Designing an antibody against a Streptomyces DUF2267 protein

How does an antibody hold a helical surface where charged and oily side chains lie close together? Burying hydrophobic groups is favorable, but a charge stripped of water needs a polar partner. This site on a DUF2267 domain-containing protein from Streptomyces poses that problem. All structures and outcomes here are computed, and none has been tested by experiment.

Target, possibly one domain of the protein: MTYGTFLSEVRDRGNYPDRGEAVRVSEAVMTLLGARLQPASARHLASQLPERMAGTVTHDGRGATTWSEGEFVERVRQATGAENTGVARRHAEAVCQTICDQVSGGERNKLLSQLPSGYAPLFGHPELH

Starting antibody Fv: VH: QVQLQESGPGLVKPSETLSLTCTVSGFSDDDDVFHWVRQAPGKGLEWLGVIDDDGEKSYNTPFTSRLTISVDTSKNQFSLKLSSVTAADTAVYYCARDFFGYLDHWGQGTLVTVSS VL: EIVLTQSPDFQSVTPKEKVTITCRASQSSSSSLHWYQQKPDQSPKLLIKHAFLLLSGIPSRFSGSGSGTDFTLTINSLEAEDAATYYCQQTKNSRATFGQGTKLEIK

Computed backbone of the complex, before any changes:
Amino acid sequence: MTYGTFLSEVRDRGNYPDRGEAVRVSEAVMTLLGARLQPASARHLASQLPERMAGTVTHDGRGATTWSEGEFVERVRQATGAENTGVARRHAEAVCQTICDQVSGGERNKLLSQLPSGYAPLFGHPELH
Amino acid sequence: QVQLQESGPGLVKPSETLSLTCTVSGFSDDDDVFHWVRQAPGKGLEWLGVIDDDGEKSYNTPFTSRLTISVDTSKNQFSLKLSSVTAADTAVYYCARDFFGYLDHWGQGTLVTVSS
Amino acid sequence: EIVLTQSPDFQSVTPKEKVTITCRASQSSSSSLHWYQQKPDQSPKLLIKHAFLLLSGIPSRFSGSGSGTDFTLTINSLEAEDAATYYCQQTKNSRATFGQGTKLEIK
Repeated sequence: MTYGTFLSEVRDRGNYPDRGEAVRVSEAVMTLLGARLQPASARHLASQLPERMAGTVTHDGRGATTWSEGEFVERVRQATGAENTGVARRHAEAVCQTICDQVSGGERNKLLSQLPSGYAPLFGHPELH
Repeated sequence: QVQLQESGPGLVKPSETLSLTCTVSGFSDDDDVFHWVRQAPGKGLEWLGVIDDDGEKSYNTPFTSRLTISVDTSKNQFSLKLSSVTAADTAVYYCARDFFGYLDHWGQGTLVTVSS
Repeated sequence: EIVLTQSPDFQSVTPKEKVTITCRASQSSSSSLHWYQQKPDQSPKLLIKHAFLLLSGIPSRFSGSGSGTDFTLTINSLEAEDAATYYCQQTKNSRATFGQGTKLEIK
């Protein structure tokens, strides 16, 4: 999937009227998702994304976090300027589900296994208990 | 690494046109966006304008009649022209890269003095 | 059009003390806020993106918070090298808007 195709899918999923919003939302959510992953996991994910997006996901370990899904969505709200957590959750879903369309099934399973189970719905998957 | 360098004459006479060029070097992407920002001596940052990744231009309202921003993609250069300058246009002029809404790389700036 | 208003315009500060700078947007933000540091005779330098995310190489004494219309930049234990002017910034519809700046000087 190319960068342009990635953004078109984010735009469609988020119903964004303007490409600039899809670009900013994608960068914000991907930066925060990368920060929630260990550096090696973030690099592995980045290797399956368009090259321009890869730099937004990777980090050197100083930014790694342990956010719950609720904390992650609140960070998305702050980083995107979303009016409320419902809007922020939809932003996160638009980007995370596009990532699932881009990556292999094996990479998707590795990604979800490293995150708390509460994250699964953001990726379009039911939460398993 | 993206590097930005402003260039142009340091002295411009009143009523003439100020012309500056920003040369981009290092790693660069066709989707990169660049802004012009200026700072009068002892004053704050003043945004001038941008060419976005769709090629559309946006200018700060006070400058819409005097400002022209352009790009030469064959030379990786962004240019600024400000017509009918006065002493109030004396400032350090910066180009800066917009990366998803924040300005993550700035040139060193070039001082332009408007003096008769 | 968004107007960003910083407080204070100027503050004389003592090393090792906590410093807080505020930025207020004229309307509820639909975009995130960013912070820059500018030392004398230097270009501005991005410190914090998306209200709270520190850039690589920025000391951990810097932190940011806020959402909506009210944002803060905090320096938890000021060092002499932090004497600079600080700007907040937002981008909306491709337009960048800067606050008027907050100058910090060491007592």

H: and L: mark the antibody's heavy and light chains, each numbered sequentially, and unprefixed residues belong to the target. Initially, heavy-chain aspartates pair with Arg19 and Arg52, both chains meet Glu27, and light-chain loops lie against Leu32 and Ala79. Each trial is compared with the baseline, the best design so far.

1. What happens with tyrosine in place of L:Ser31 and aspartate in place of L:Phe52? Result: computed binding goes down sharply. The serine only grazes Thr80 and Gly81, while the phenylalanine rests against Leu32, Arg75 and Gln78. The variant has no reliable pose. Crowding and lost hydrophobic contact are both plausible causes.

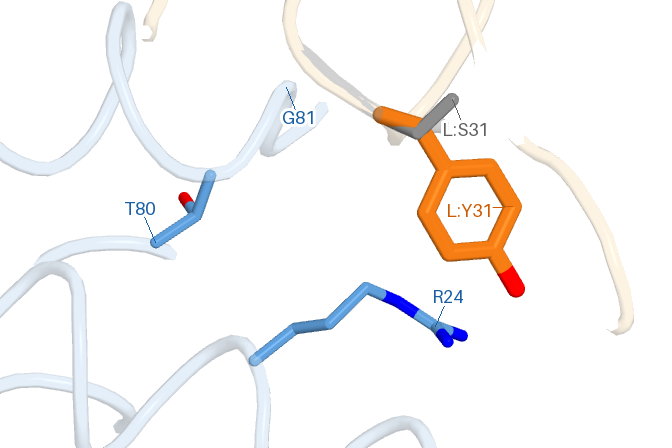
Tyrosine in place of L:Ser31, overlaid on the baseline pose, with the old side chain gray, the new one orange and target Arg24, Thr80 and Gly81 blue. Dashes in these pictures mark polar contacts in a single prediction; the text counts only contacts that most of the models share.

2. What about glutamine in place of H:Asp29 and serine in place of L:Lys49? Result: the pair is predicted to be harmful. The original residues form salt bridges with Arg52 and Glu27, respectively. Neutral replacements cannot do so, which may explain the decline, though the new contacts are uncertain.

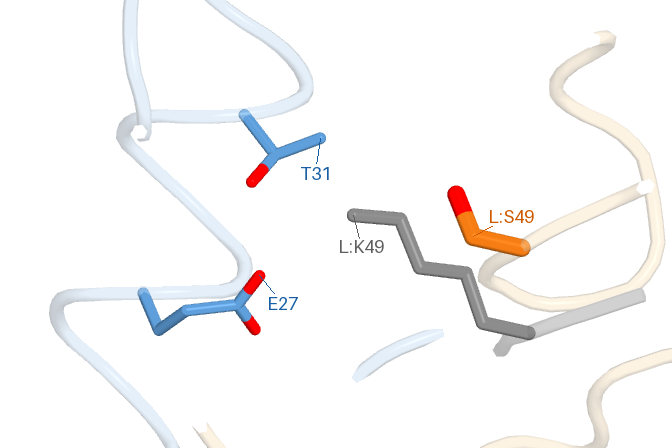
Serine in place of L:Lys49, with Glu27 and Thr31.

3. How does the design fare with histidine in place of H:Phe100 and tyrosine in place of L:His50? Result: it scores far below the baseline. H:Phe100 lies against Val23 and Glu27, and L:His50 hydrogen-bonds to Glu27 and the Ala79 backbone. Either arrangement could be upset, but the variant cannot be placed with confidence.

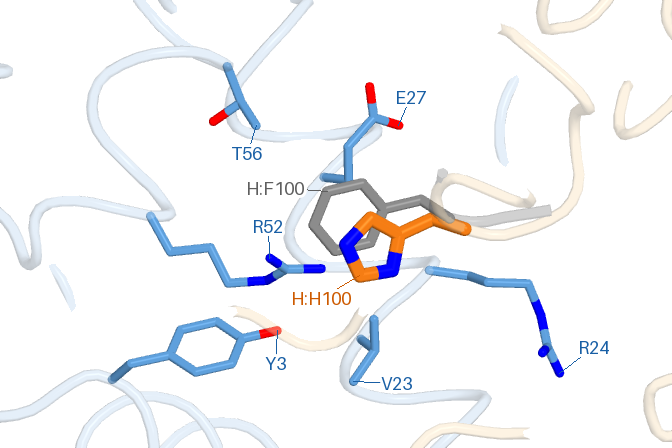
Histidine in place of H:Phe100, overlaid on the baseline pose near Val23 and Glu27.

4. What does phenylalanine in place of L:His50 do alone? Result: the antibody is predicted to bind much worse. No dependable pose emerges. Phenylalanine keeps a ring but cannot hydrogen-bond to Glu27 or Ala79, suggesting that this CDR-L2 position needs histidine's polar nitrogens or its smaller size.

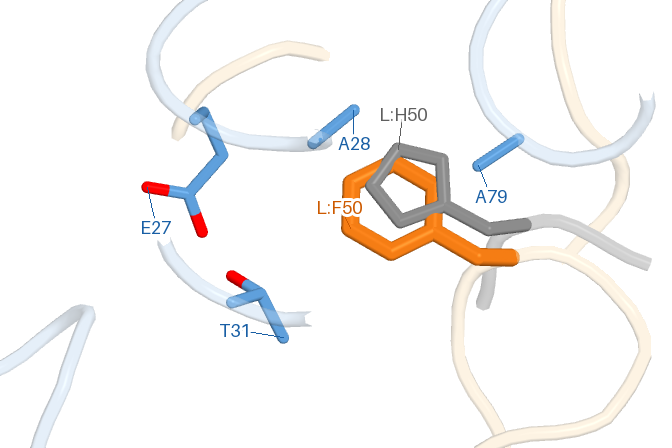
Phenylalanine in place of L:His50, with Glu27, Ala28, Thr31 and Ala79.

5. And isoleucine in place of L:Ser29? Result: the change is predicted to be very harmful. This CDR-L1 serine merely brushes Gly81, and the variant's placement is unresolved, so the contacts do not explain the loss.

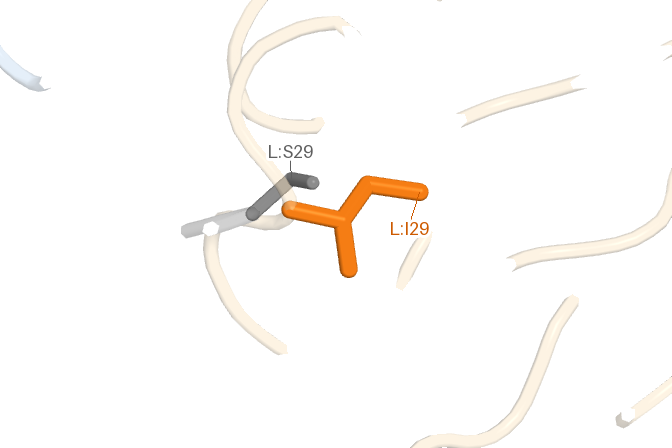
Isoleucine in place of L:Ser29, overlaid on the baseline pose.

6. What follows from leucine in place of L:Thr91? Result: computed binding goes up greatly, and this becomes the baseline. Threonine has no lasting target contact, whereas leucine reaches from CDR-L3 to Arg24, and L:Phe52 gains contact with Ala79. Arginine carries a hydrocarbon stem beneath its charged tip, which probably suits the longer, nonpolar leucine.

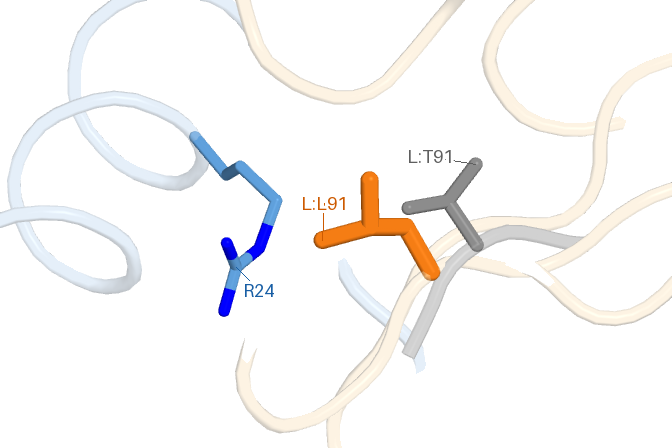
Leucine in place of L:Thr91, with Arg24.

7. What of glutamine in place of L:Ser30 and phenylalanine in place of L:Leu53? Result: the pair scores above the baseline, and both are kept. Where leucine meets Leu32, the ring spans Thr31, Leu32 and Ala35. The glutamine remains peripheral. Elsewhere, L:Lys49 gains a hydrogen bond to Thr31, while H:Phe100 loses Met53 and Thr56. The ring's broader coverage may help, but neither change is tested alone.

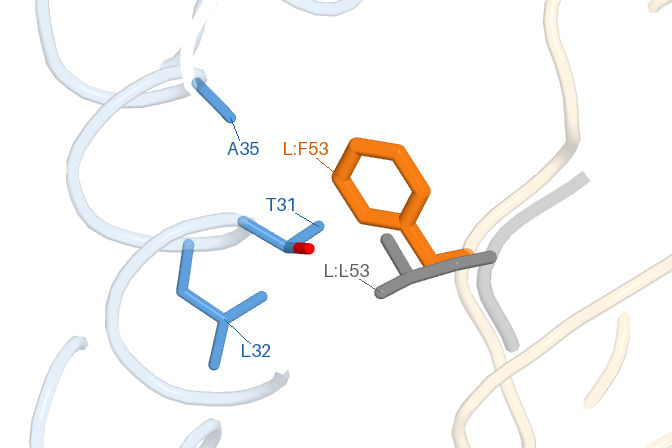
Phenylalanine in place of L:Leu53, with Thr31, Leu32 and Ala35.

8. What if we put glutamate in place of H:Asp31 and asparagine in place of L:Phe52? Result: the variant is predicted to bind far worse. Glutamate preserves the contacts with Tyr3, Arg19 and Arg52. Asparagine trades the ring's packing against Leu32, Arg75, Gln78 and Ala79 for a hydrogen bond to Gln78. That trade is the likelier cause, although it is not isolated.

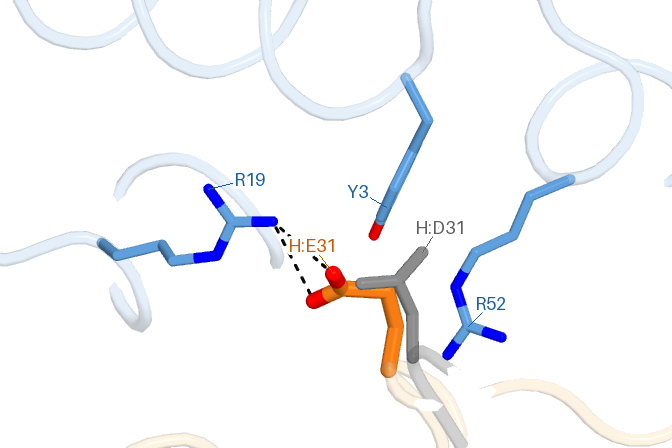
Glutamate in place of H:Asp31, with Tyr3, Arg19 and Arg52.

9. How does threonine in place of L:Ser31 compare? Result: it scores far below the baseline. Serine only skims Thr80 and Gly81, and the variant yields no trustworthy pose. Perhaps the extra methyl group lacks room or shifts the loop, but the contacts leave this open.

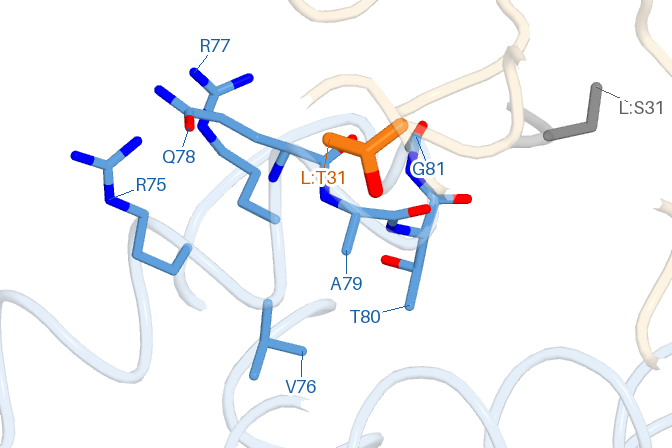
Threonine in place of L:Ser31, overlaid on the baseline pose beside Arg75 through Gly81.

10. What comes of serine in place of H:Tyr102 and phenylalanine in place of L:Ser31? Result: computed binding goes down steeply. Tyrosine's packing and hydrogen bond with Glu27 disappear, while the new phenylalanine only grazes Arg24, Thr80 and Gly81. H:Asp31 and H:Asp53 also lose their salt bridges to Arg19. The added ring seems to offer little to offset these losses.

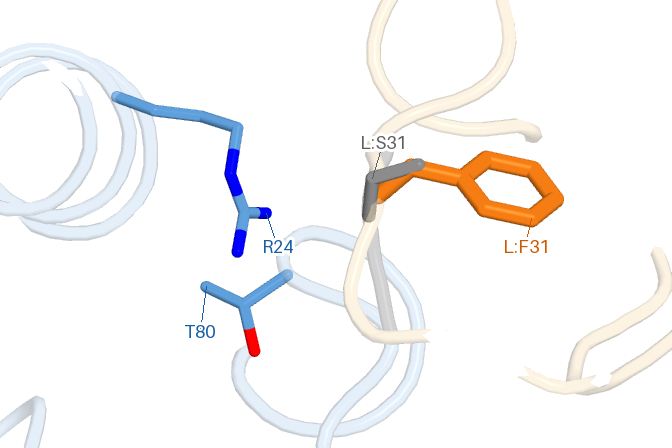
Phenylalanine in place of L:Ser31, with Arg24 and Thr80.

11. What about asparagine in place of L:Ser32 and arginine in place of L:Lys49? Result: together they are predicted to be very harmful. Serine hydrogen-bonds to the Ala79 backbone, and lysine engages Glu27 and Thr31. The new arrangement is uncertain. Both replacements keep similar chemistry but add bulk, so fit may be the difficulty.

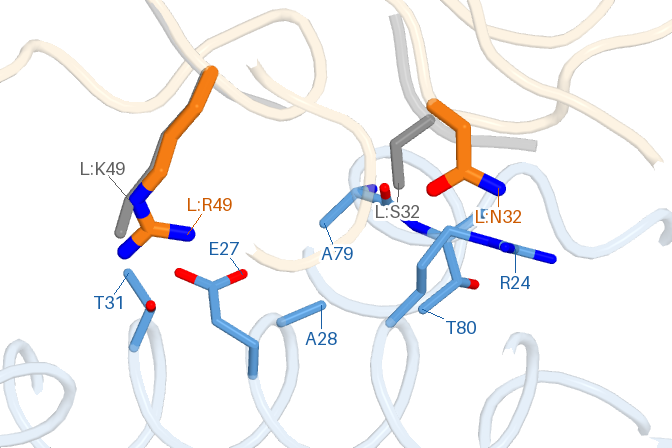
Arginine in place of L:Lys49 and asparagine in place of L:Ser32, overlaid on the baseline pose near Glu27, Thr31 and Ala79.

12. What does threonine in place of H:Val33 do? Result: it is predicted to be harmless, scoring about level with the baseline, and is not kept. Neither side chain steadily touches the target. Gains elsewhere, including a hydrogen bond from L:Gln30 to Glu83, may balance losses such as the salt bridge from H:Asp53 to Arg19.

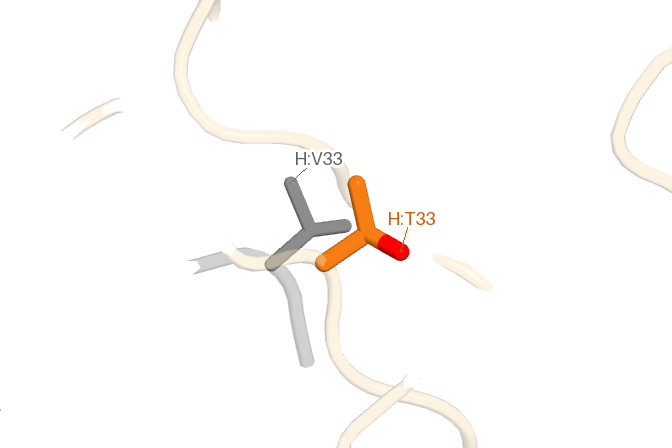
Threonine in place of H:Val33.

13. How do valine in place of H:Asp29 and asparagine in place of L:Phe52 fare? Result: this variant is predicted to bind much worse. Its pose is unreliable, but valine cannot form the salt bridge to Arg52, and asparagine lacks the broad face that covers Leu32 and Ala79. Either loss could contribute.

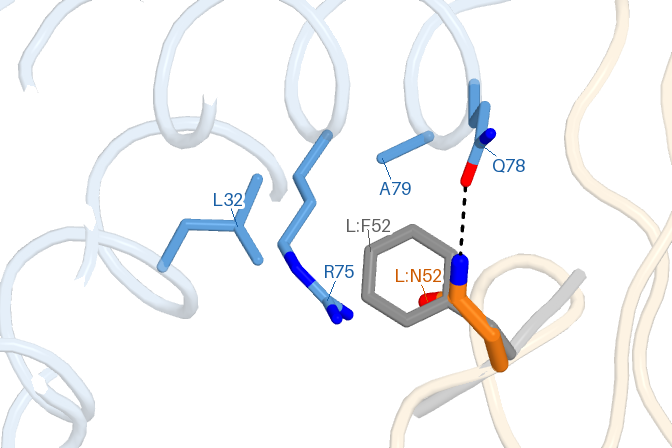
Asparagine in place of L:Phe52, with Leu32, Arg75, Gln78 and Ala79.

14. And leucine in place of H:Gly101 with tyrosine in place of L:Phe52? Result: the combination scores far below the baseline. Glycine lightly touches Arg24, phenylalanine nestles between Leu32 and Gln78, and no convincing complex is obtained for the variant. Leucine might crowd or strain CDR-H3, or tyrosine might bury a hydroxyl without a partner.

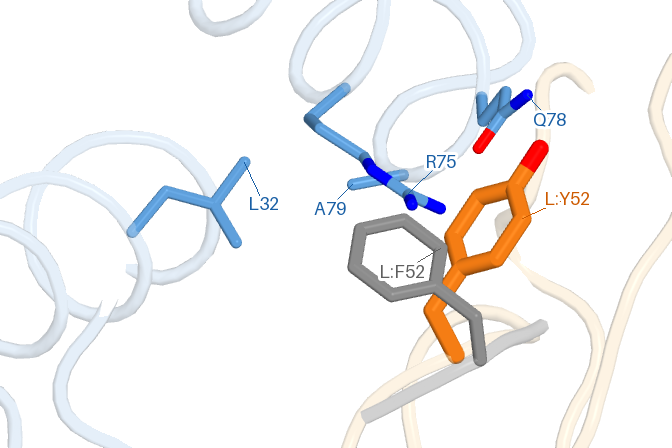
Tyrosine in place of L:Phe52, overlaid on the baseline pose near Leu32, Arg75, Gln78 and Ala79.

15. What happens with valine in place of L:Ala51 and glutamine in place of L:Asn93? Result: the pair is predicted to be helpful and joins the baseline. Valine settles against Gln78, which alanine scarcely reaches, while glutamine, like asparagine, just brushes Arg24. The L:Gly66 backbone gains a hydrogen bond to Gln78 as L:Ser67 loses one to Arg77. A closer fit around Gln78 is a plausible reason, though the credit belongs to the pair.

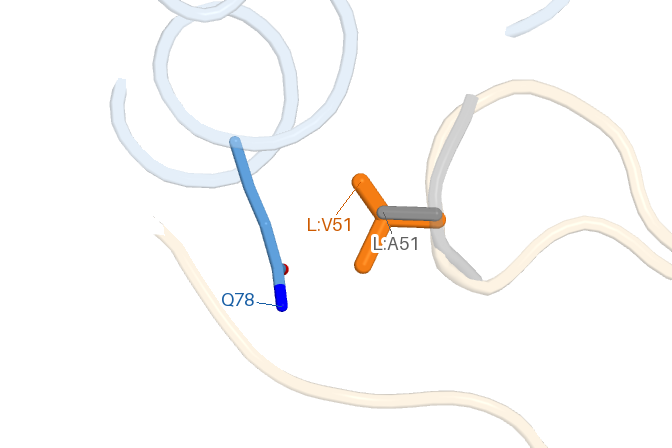
Valine in place of L:Ala51, with Gln78.

16. What of isoleucine in place of H:Phe100 and arginine in place of L:Phe52? Result: computed binding goes down markedly. The heavy-chain ring contacts Val23, Glu27 and Met53, and the light-chain ring occupies a patch including Leu32 and Trp67. Without a credible new pose, we can only suspect a poor shape match or a charge in oily surroundings.

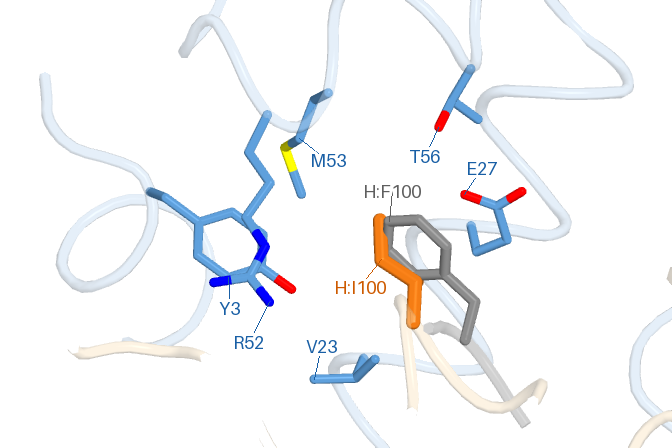
Isoleucine in place of H:Phe100, with Val23, Glu27 and Met53.

17. What follows from isoleucine in place of H:Asp29 and threonine in place of L:Phe53? Result: the design scores below the baseline. Isoleucine gives up the salt bridge to Arg52, and threonine only grazes Thr31 where the ring covers Thr31 and Ala35. H:Asp31 also loses its salt bridge to Arg19, so losses on both chains probably contribute.

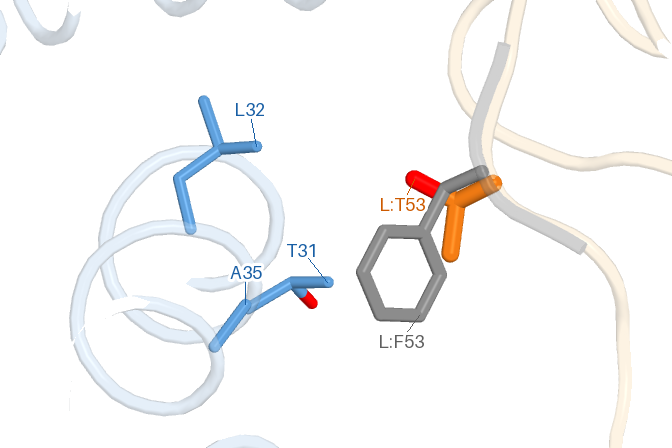
Threonine in place of L:Phe53, with Thr31, Leu32 and Ala35.

The best design is that of trial 15, carrying L:Gln30, L:Val51, L:Phe53, L:Leu91 and L:Gln93. It is predicted to bind far better than the start, with a confidently modelled interface.

Its sequence: VH: QVQLQESGPGLVKPSETLSLTCTVSGFSDDDDVFHWVRQAPGKGLEWLGVIDDDGEKSYNTPFTSRLTISVDTSKNQFSLKLSSVTAADTAVYYCARDFFGYLDHWGQGTLVTVSS VL: EIVLTQSPDFQSVTPKEKVTITCRASQSSQSSLHWYQQKPDQSPKLLIKHVFFLLSGIPSRFSGSGSGTDFTLTINSLEAEDAATYYCQQLKQSRATFGQGTKLEIK

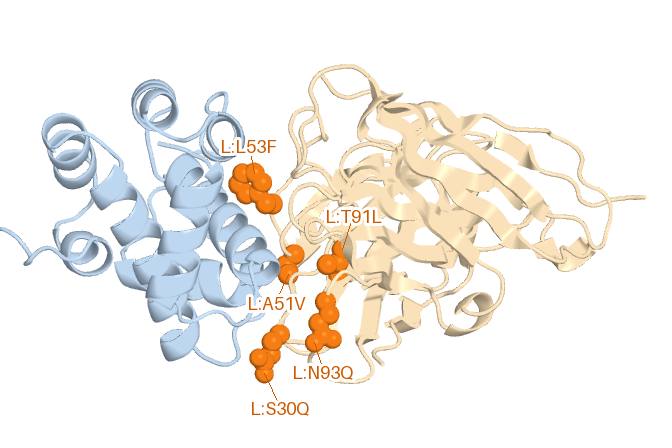
The whole final complex, with the target pale blue, the antibody pale orange and side chains that differ from the start as orange spheres.

What, then, does this target want? The predictions favor polar partners around Glu27, supplied by L:Lys49, L:His50 and H:Tyr102, and hydrogen bonds to the Ala79 backbone from L:Ser32 and L:His50. They favor acidic side chains facing the arginines: H:Asp29 and H:Asp32 at Arg52, H:Asp31 and H:Asp53 at Arg19. The rings of H:Phe100, L:Phe52 and L:Phe53 cover hydrophobic patches, while aliphatic L:Val51 meets Gln78 and L:Leu91, the clearest individual gain, meets Arg24.

The predictions argue against enlarging L:Ser29 or L:Ser31 and against a nonpolar ring in place of L:His50. On the less direct evidence of paired changes, they also discourage removing the salt bridges or replacing the interface's aromatic rings.